# Mutational Survey of a Three-Helix Minibinder on Methylmalonyl-CoA Epimerase

The target, mitochondrial methylmalonyl-CoA epimerase from Digenea, presents a difficult mixed surface. Nonpolar patches (Ala59, Val62, Pro85, Leu123, Phe138) lie among basic residues (Lys88, Arg92, Lys128, Lys142), acidic ones (Asp81, Glu91, Glu126) and two histidines, His60 and His83. A binder must therefore cover greasy surface while placing charges of the right sign opposite their partners.

Target sequence: MLAKLQPLLCSFARGLSTKPWKVTGLNHVAMVVPDVEKAATFYRDTFGVQVDKPFTAEAHGVHVAFVHMGNTKIELISPIDEHSPVAKFLERNKSGGLHHICVEVDDLRGAVEGIKKKNLRFLAPEPKVGACGLPVIFMHPKDANGVLIELEASHSTEGH

The starting binder was a 90-residue minibinder. Its helix 1 supplied most of the contacts, helix 2 faced the region from Ala59 to Glu91, and helix 3 reached Pro125 and Lys128.

Starting binder sequence: MTEEERRLVRALLNQSFNGVIVSAYDLLEDASRSEKREDVEEAKRRAREVARVTLRRLRRAISPEGQEEARKIGREVLRHLDELEREVDQ

Folding the sequences together gives this model.
Amino acid sequence: MLAKLQPLLCSFARGLSTKPWKVTGLNHVAMVVPDVEKAATFYRDTFGVQVDKPFTAEAHGVHVAFVHMGNTKIELISPIDEHSPVAKFLERNKSGGLHHICVEVDDLRGAVEGIKKKNLRFLAPEPKVGACGLPVIFMHPKDANGVLIELEASHSTEGH
Amino acid sequence: MTEEERRLVRALLNQSFNGVIVSAYDLLEDASRSEKREDVEEAKRRAREVARVTLRRLRRAISPEGQEEARKIGREVLRHLDELEREVDQ
């Protein structure tokens, strides 16, 4: 009686993940507008959607409101003054406009590494934890068809 | 400072960094389309002013314990502004 030898695959001993990162959703679309209060009212009255109470993030130089669209949200942003990070956008686009999209990914570190391997750039060297408590980073718009794309981790616990 | 407060301060600093960097890119990219050299120089000056004002607002809003992290983010912002400015000059 001869037992057949089965080779063992040693690749699993290295602990490497074989799953690619993926997009898990569109977290938000950011719009710069002249007046967040008026824009919030427009969305609430016109589309009957839930709109959070506007607030001022003075340290960030903006007024903000979130419009809930069911499967994503619109982030309405207006400058508090001419020193706001979004003041120039509004000067160039006096009625307002689309500023960026935020894409959720299940593995932000893996996404950043994979995107860099394609010779695509980011506006910062590494993700930073934002106000939501999750890491975020912006792609370089010249590498993204002229669009500001923000990547955000979809949750704080990888491998849950 | 509590751990919750420390986490909030770090998040605010990080979000402001992203806002300043995106603003600087927008200013410099818009100006790079101009044939006038003074438009690029004005965009550089304005990008630095946005950074300076934003960092000042942040430092006024955070506790003494957060000042070192705010200073680190300030240096990181200036380094990235230099990189973005070099891209426009090419």

Every structure and every outcome below was computed by prediction, and none was measured in the laboratory. Each variant was compared with the incumbent, the best design up to that point.

## Variant 1: E49D

In the starting design, binder Glu49 on helix 2 packed against target His83. The mutation kept the acid but shortened the side chain by one carbon.

With E49D in place, the binder was predicted to bind about as well as before, and the starting design remained the incumbent. Asp49 formed a hydrogen bond with His83. Elsewhere, Gln15 packed on Ala131, while the backbone hydrogen bond from Leu12 to His60 was lost. Retention of the acidic group beside His83 probably explains the small effect.

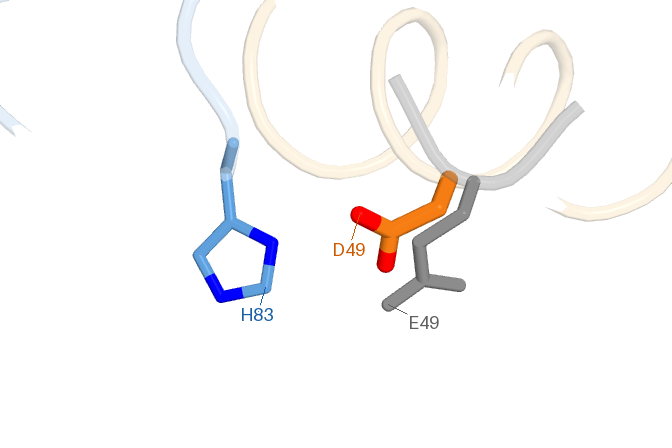
Close-up of E49D near target His83, with the old side chain in gray, the new one in orange and the target in blue. In every panel, a dashed line is a polar contact in that particular model; the text follows the consensus of the predictions, so the two can differ.

## Variant 2: L12F/E29R

Both positions lie on helix 1. Leu12 packed on target His60 and bonded to it through its backbone; Glu29 formed a salt bridge with target Lys142.

Predicted binding by the L12F/E29R variant trailed that of the incumbent, which was retained. Phe12 packed on Ala59 and His60 without the backbone bond. Arg29 lost the Lys142 salt bridge and lay close to Arg92, a like charge, although the binder's Asp30 now paired with Arg92. The charge reversal at position 29 is a plausible cause, but the two mutations were not separated.

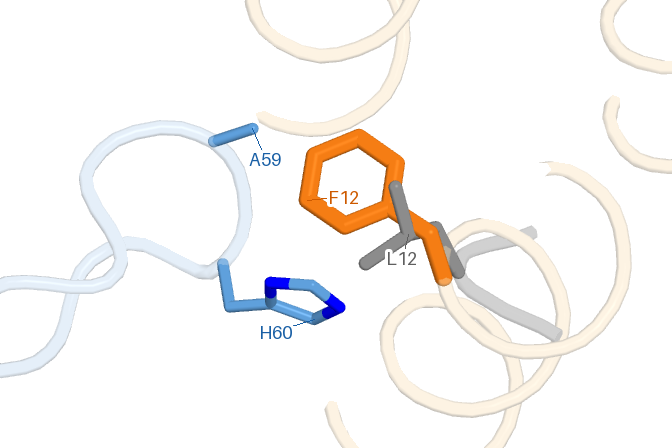
Close-up of L12F, with target residues Ala59 and His60.

## Variant 3: S16D/T54M

Ser16 on helix 1 hydrogen-bonded to target His60. Thr54 on helix 2 made only marginal contact with Ala59, His83 and Pro85. The mutations introduced a negative charge at the first position and a longer, nonpolar side chain at the second.

The interface after S16D/T54M was predicted to be far less stable, and the incumbent stood. The binder could no longer be placed reliably on the target, so there were no new contacts to interpret, and the loss cannot be assigned to either mutation.

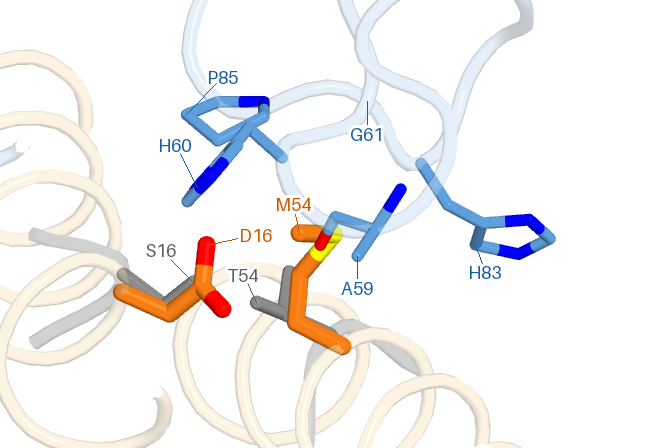
Close-up of S16D and T54M, with target residues Ala59, His60, Gly61, His83 and Pro85.

## Variant 4: Y25Q/R57Y

Tyr25 on helix 1 packed on target Leu123, His140 and Pro141. Arg57 on helix 2 packed on Ala59 and formed a salt bridge with Asp81. The mutations replaced an aromatic ring with an amide and a positive charge with a neutral ring.

The computed binding verdict for Y25Q/R57Y was a large worsening, and the incumbent was unchanged. No trustworthy docked arrangement emerged. Loss of the positive charge opposite Asp81 may have contributed, as may loss of the ring at position 25; this variant could not tell them apart.

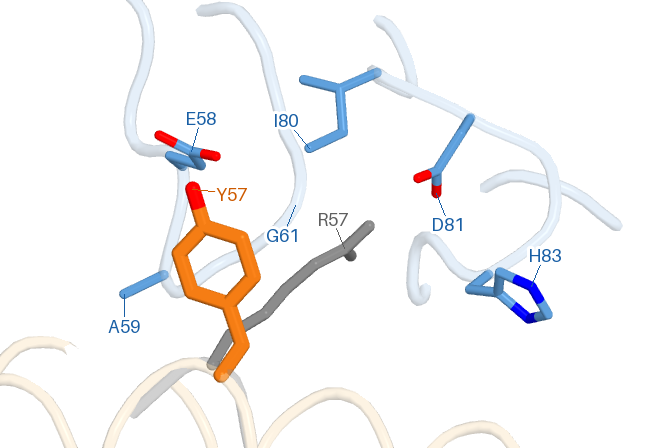
Close-up of R57Y, laid onto the earlier design's pose, with target residues Glu58, Ala59, Gly61, Ile80, Asp81 and His83.

## Variant 5: R10L/L12M

Arg10, near the start of helix 1, only grazed target Val129. Leu12 still packed on His60 and bonded to it through its backbone. Both replacements were nonpolar.

The R10L/L12M mutations boosted predicted affinity for the target, and this variant became the incumbent. Leu10 still only grazed Val129, and Met12 made slight contact with Ala59 and His60, without the backbone bond. Gln15 gained packing on Ala131, while Leu58 lost its packing on Ala59. These contacts do not explain the improvement, nor do they show which mutation mattered.

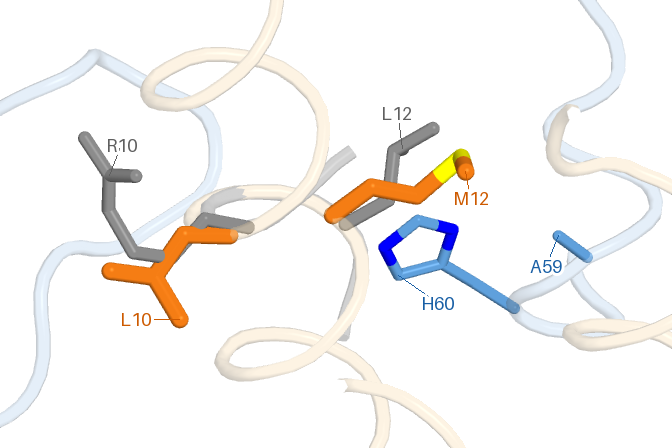
Close-up of R10L and L12M, with target residues Ala59 and His60.

## Variant 6: L27P/E49D

Built on the new incumbent, this variant changed Leu27 on helix 1, which packed on target Lys88, and again shortened Glu49, which packed on His83.

With L27P/E49D in place, the binder was predicted to bind the target much worse, and the incumbent was kept. The model gave no dependable placement on the target. E49D alone had been nearly neutral in the starting design, so suspicion falls on L27P: proline fits poorly within a helix and probably disturbed helix 1.

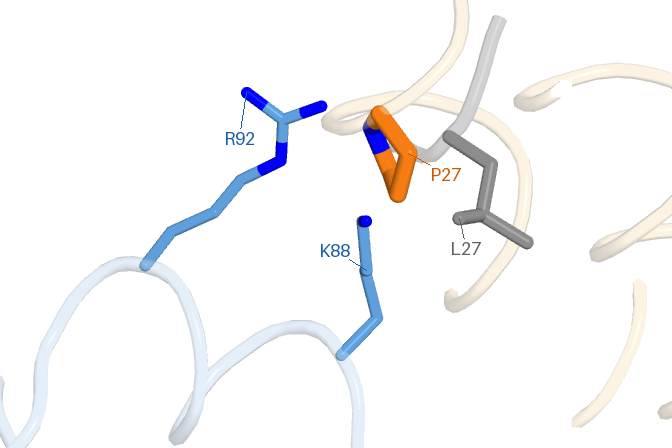
Close-up of L27P, with target residues Lys88 and Arg92.

## Variant 7: R57N

Here Arg57 was changed alone. In the incumbent it packed on target Ile80 and held the salt bridge with Asp81. Asparagine is shorter and uncharged.

Predicted binding by the R57N variant fell far below that of the incumbent, which remained in place. Confidence in the docked arrangement was lost, leaving no new contacts to read. The likely reason is removal of the positive charge that answered Asp81.

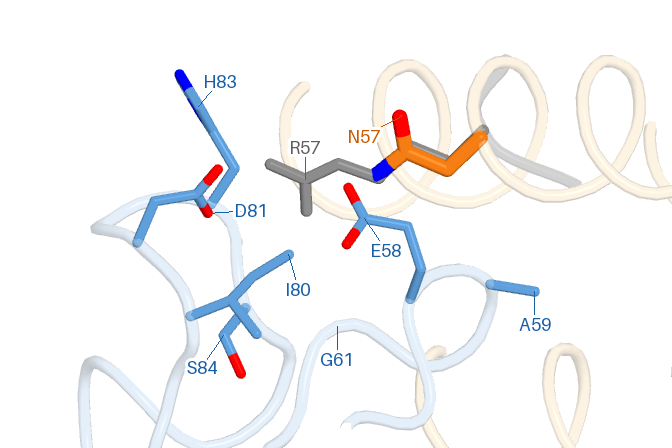
Close-up of R57N, with target residues Glu58, Ala59, Gly61, Ile80, Asp81, His83 and Ser84.

## Variant 8: V50I

Val50 on helix 2 packed on target Pro85. Isoleucine added a single carbon to an already nonpolar side chain.

The interface after V50I was predicted to be about as stable as before, and the incumbent was not replaced. Ile50 packed on His83 as well as Pro85, while Arg46 moved out of contact with Lys88. The near-neutral result fits such a conservative change.

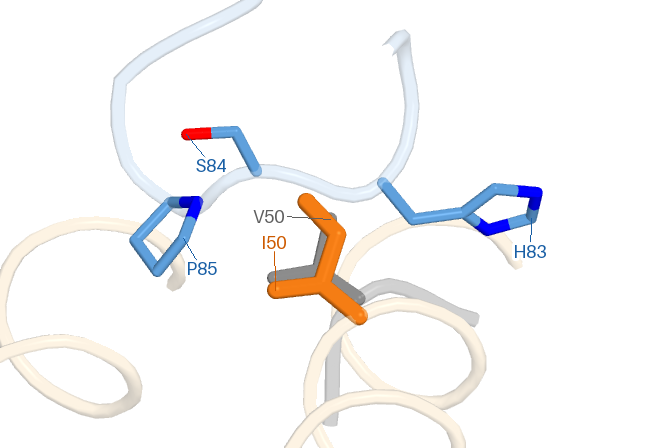
Close-up of V50I, with target residues His83, Ser84 and Pro85.

## Variant 9: I73A

Ile73 on helix 3 had no lasting contact with the target. The mutation trimmed it to alanine.

The computed binding verdict for I73A was an improvement, and the variant became the incumbent. Ala73 also made no lasting contact. At a distance, Gln15 exchanged a hydrogen bond with the Ala131 backbone for one with His60, Asn18 packed on Val136, and Asn14 lost its contacts with Lys128 and Val129. This mixed exchange does not explain the gain.

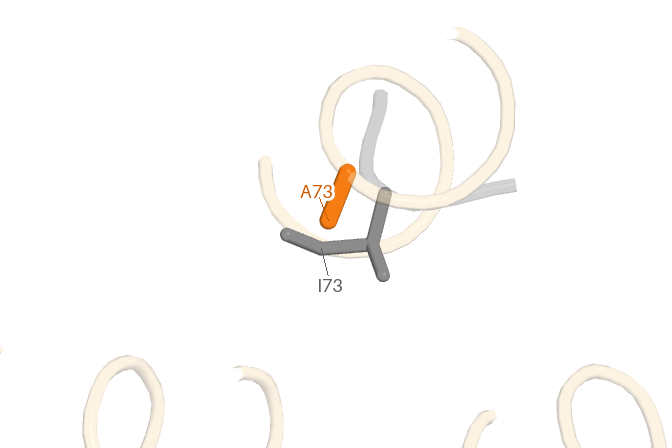
Close-up of I73A, where no target residue is close enough to be drawn.

## Variant 10: D26W

Asp26 on helix 1 formed a salt bridge with target Arg92. Tryptophan replaced this small acid with a large, neutral aromatic side chain.

The D26W mutation severely compromised predicted affinity for the target, and the incumbent was retained. Trp26 packed on Pro141, and Asn14 regained its contacts with Lys128 and Val129. Asn18 lost Val136, however, and Asp30 lost its packing on Lys88. The new aromatic contact probably did not repay the loss of the negative charge facing Arg92.

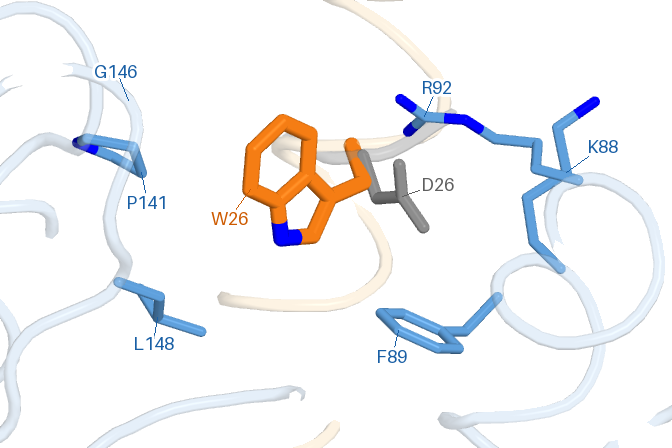
Close-up of D26W, with target residues Lys88, Phe89, Arg92, Pro141, Gly146 and Leu148.

## Variant 11: N14G/G19M

Both positions lie on helix 1. Asn14 packed on target Leu134, and Gly19 made marginal contact with Pro85. One mutation removed a side chain; the other added a long, nonpolar one.

With N14G/G19M in place, the binder was predicted to bind the target better, and the variant became the incumbent. Met19 packed on His60, Val62 and Pro85, while Gly14 only grazed Lys128 and Val129. Met12 recovered its backbone bond to His60, and Phe17 packed on Lys128. The nonpolar surface supplied by Met19 is a likely contributor, although no variant tested it without N14G.

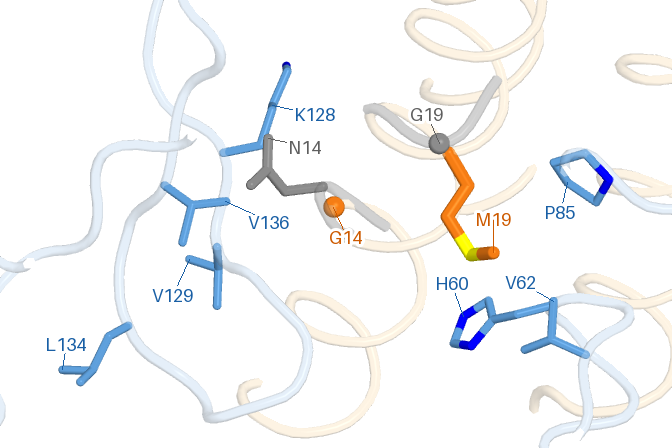
Close-up of N14G and G19M, with target residues His60, Val62, Pro85, Lys128, Val129, Leu134 and Val136.

## Variant 12: D26P

Asp26 was changed again, this time to proline. It still formed the salt bridge with target Arg92.

Predicted binding by the D26P variant trailed that of the incumbent by a wide margin, so the incumbent stood. Pro26 had no lasting target contact. Leu10 and Ala11 gained packing on Val129 and Ala131, but Met19 lost His60 and Ser23 lost its hydrogen bond to the Pro85 backbone. As with D26W, loss of the acid opposite Arg92 is the simplest explanation.

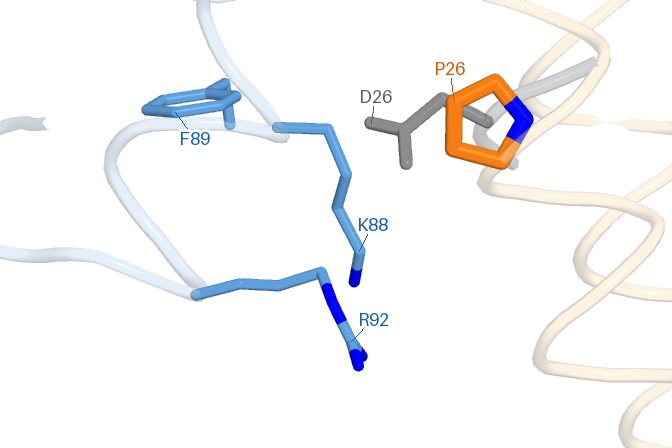
Close-up of D26P, with target residues Lys88, Phe89 and Arg92.

## Variant 13: N18L/R57Q

Asn18 on helix 1 packed on target Phe138. Arg57 packed on Ala59 and Ile80 and paired with Asp81. The mutations made the first position nonpolar and the second neutral.

The interface after N18L/R57Q was predicted to be far less stable, and the incumbent was kept. Leu18 packed on Lys128, Val136 and Phe138, but Gln57 only grazed its surroundings, including Asp81. Loss of the arginine charge is the likelier cause, given the result for R57N alone, though the effect of N18L remains unknown.

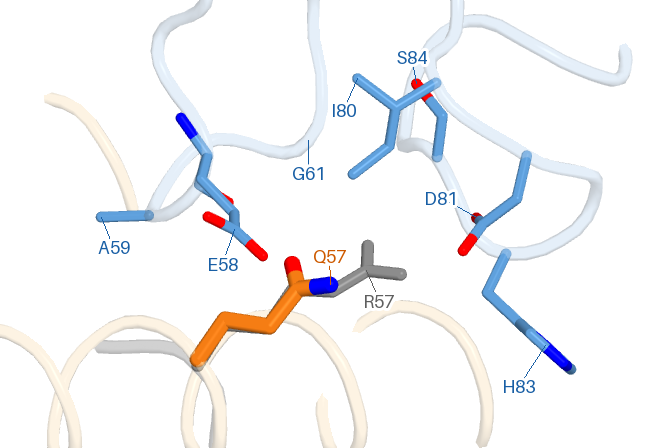
Close-up of R57Q, with target residues Glu58, Ala59, Gly61, Ile80, Asp81, His83 and Ser84.

## Variant 14: Q15Y

Gln15 on helix 1 packed on target His60 and Ala131 and hydrogen-bonded to the Ala131 backbone. Tyrosine is bulkier and aromatic.

The computed binding verdict for Q15Y was a worsening, and the incumbent did not change. Tyr15 still packed on both residues, but the bond to Ala131 was gone. Met12 lost its backbone bond to His60, and Met19 lost its packing on His60 and Val62. The larger side chain may have disturbed these neighbors.

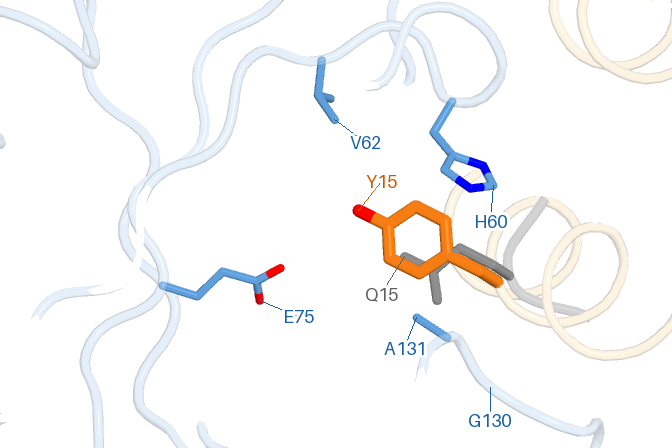
Close-up of Q15Y, with target residues His60, Val62, Glu75, Gly130 and Ala131.

## Variant 15: M12I/F17T

Met12 bonded to target His60 through its backbone, and Phe17 packed on Ala124 and Lys128. The mutations put a branched side chain at position 12 and a small, polar one at position 17.

The M12I/F17T mutations compromised predicted affinity for the target, and the incumbent was retained. Ile12 and Thr17 made only slight contacts, and Met19 again lost His60 and Val62. Loss of the phenylalanine's nonpolar surface is a reasonable explanation, but M12I may have contributed.

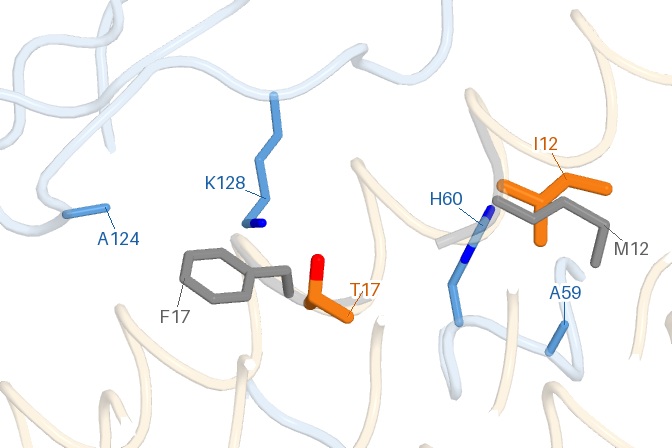
Close-up of M12I and F17T, with target residues Ala59, His60, Ala124 and Lys128.

## Variant 16: G14D/F17E

Gly14 grazed target Lys128 and Val129, while Phe17 packed on Ala124 and Lys128. Both mutations introduced acids near the lysine.

With G14D/F17E in place, the binder was predicted to bind the target much worse, and the incumbent stood. Glu17 did form a salt bridge with Lys128, and Asp14 hydrogen-bonded to the Val136 backbone. Met12 lost its backbone bond, however, and Met19 lost His60 and Val62. The new polar contacts apparently did not make up for the missing aromatic packing, though the mutations were not separated.

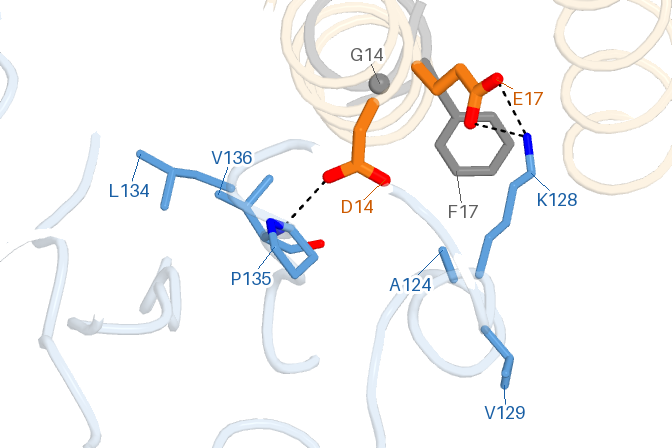
Close-up of G14D and F17E, with target residues Ala124, Lys128, Val129, Leu134, Pro135 and Val136.

## Variant 17: H80N

His80 on helix 3 hydrogen-bonded to the backbone of target Leu123. Asparagine is smaller but can still form hydrogen bonds.

Predicted binding by the H80N variant surpassed that of the incumbent, which it replaced. Asn80 kept the bond to Leu123 and also packed on Ala124. That added contact may account for part of the gain.

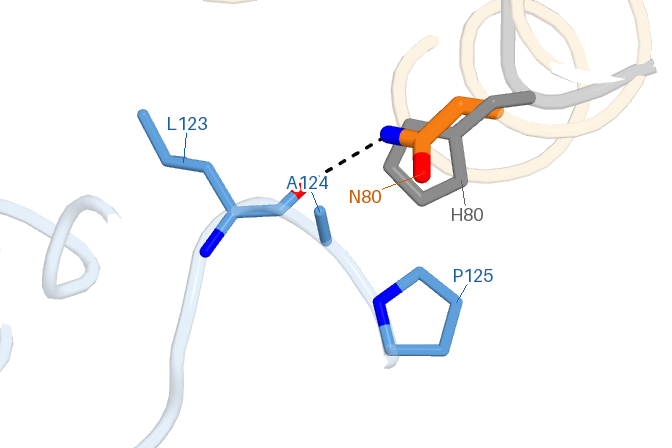
Close-up of H80N, with target residues Leu123, Ala124 and Pro125.

## The Final Design

The best design overall was the H80N variant, which carried R10L, L12M, N14G, G19M, I73A and H80N. Its predicted binding was far better than that of the starting design, and its modelled interface was confident.

Final binder sequence: MTEEERRLVLAMLGQSFNMVIVSAYDLLEDASRSEKREDVEEAKRRAREVARVTLRRLRRAISPEGQEEARKAGREVLRNLDELEREVDQ

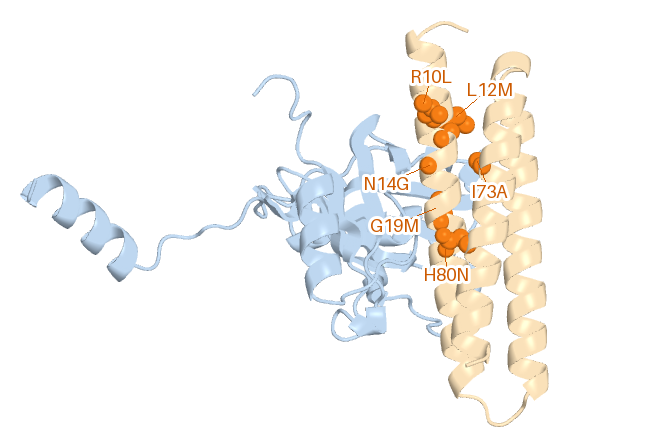
The whole final complex, with the target in pale blue, the binder in pale orange and the side chains that differ from the start as orange spheres.

## What This Target Wants from a Binder

The predictions favor charges matched to the target at two positions above all. Position 57 should carry arginine opposite Asp81: asparagine alone was strongly unfavorable, and the pairs containing tyrosine or glutamine also fared far worse. Position 26 should keep its aspartate opposite Arg92, since neither tryptophan nor proline served.

Along helix 1, the predictions favor phenylalanine at position 17, against Ala124 and Lys128, and probably methionine at position 19, against His60, Val62 and Pro85. Both lessons rest on paired mutations. Glutamine suits position 15 better than tyrosine. At position 80, a small side chain that can hydrogen-bond to the Leu123 backbone is preferred. Positions 49 and 50 tolerate conservative changes, with an acid beside His83 and a branched nonpolar side chain against Pro85.

What to avoid is proline within helix 1, neutral replacements for the paired charges, and the exchange of aromatic packing at position 17 for a new salt bridge. A positive charge at position 29, near Arg92, is also suspect. The gains from R10L/L12M and I73A remain unexplained by the contacts, so they are better treated as observations than as rules.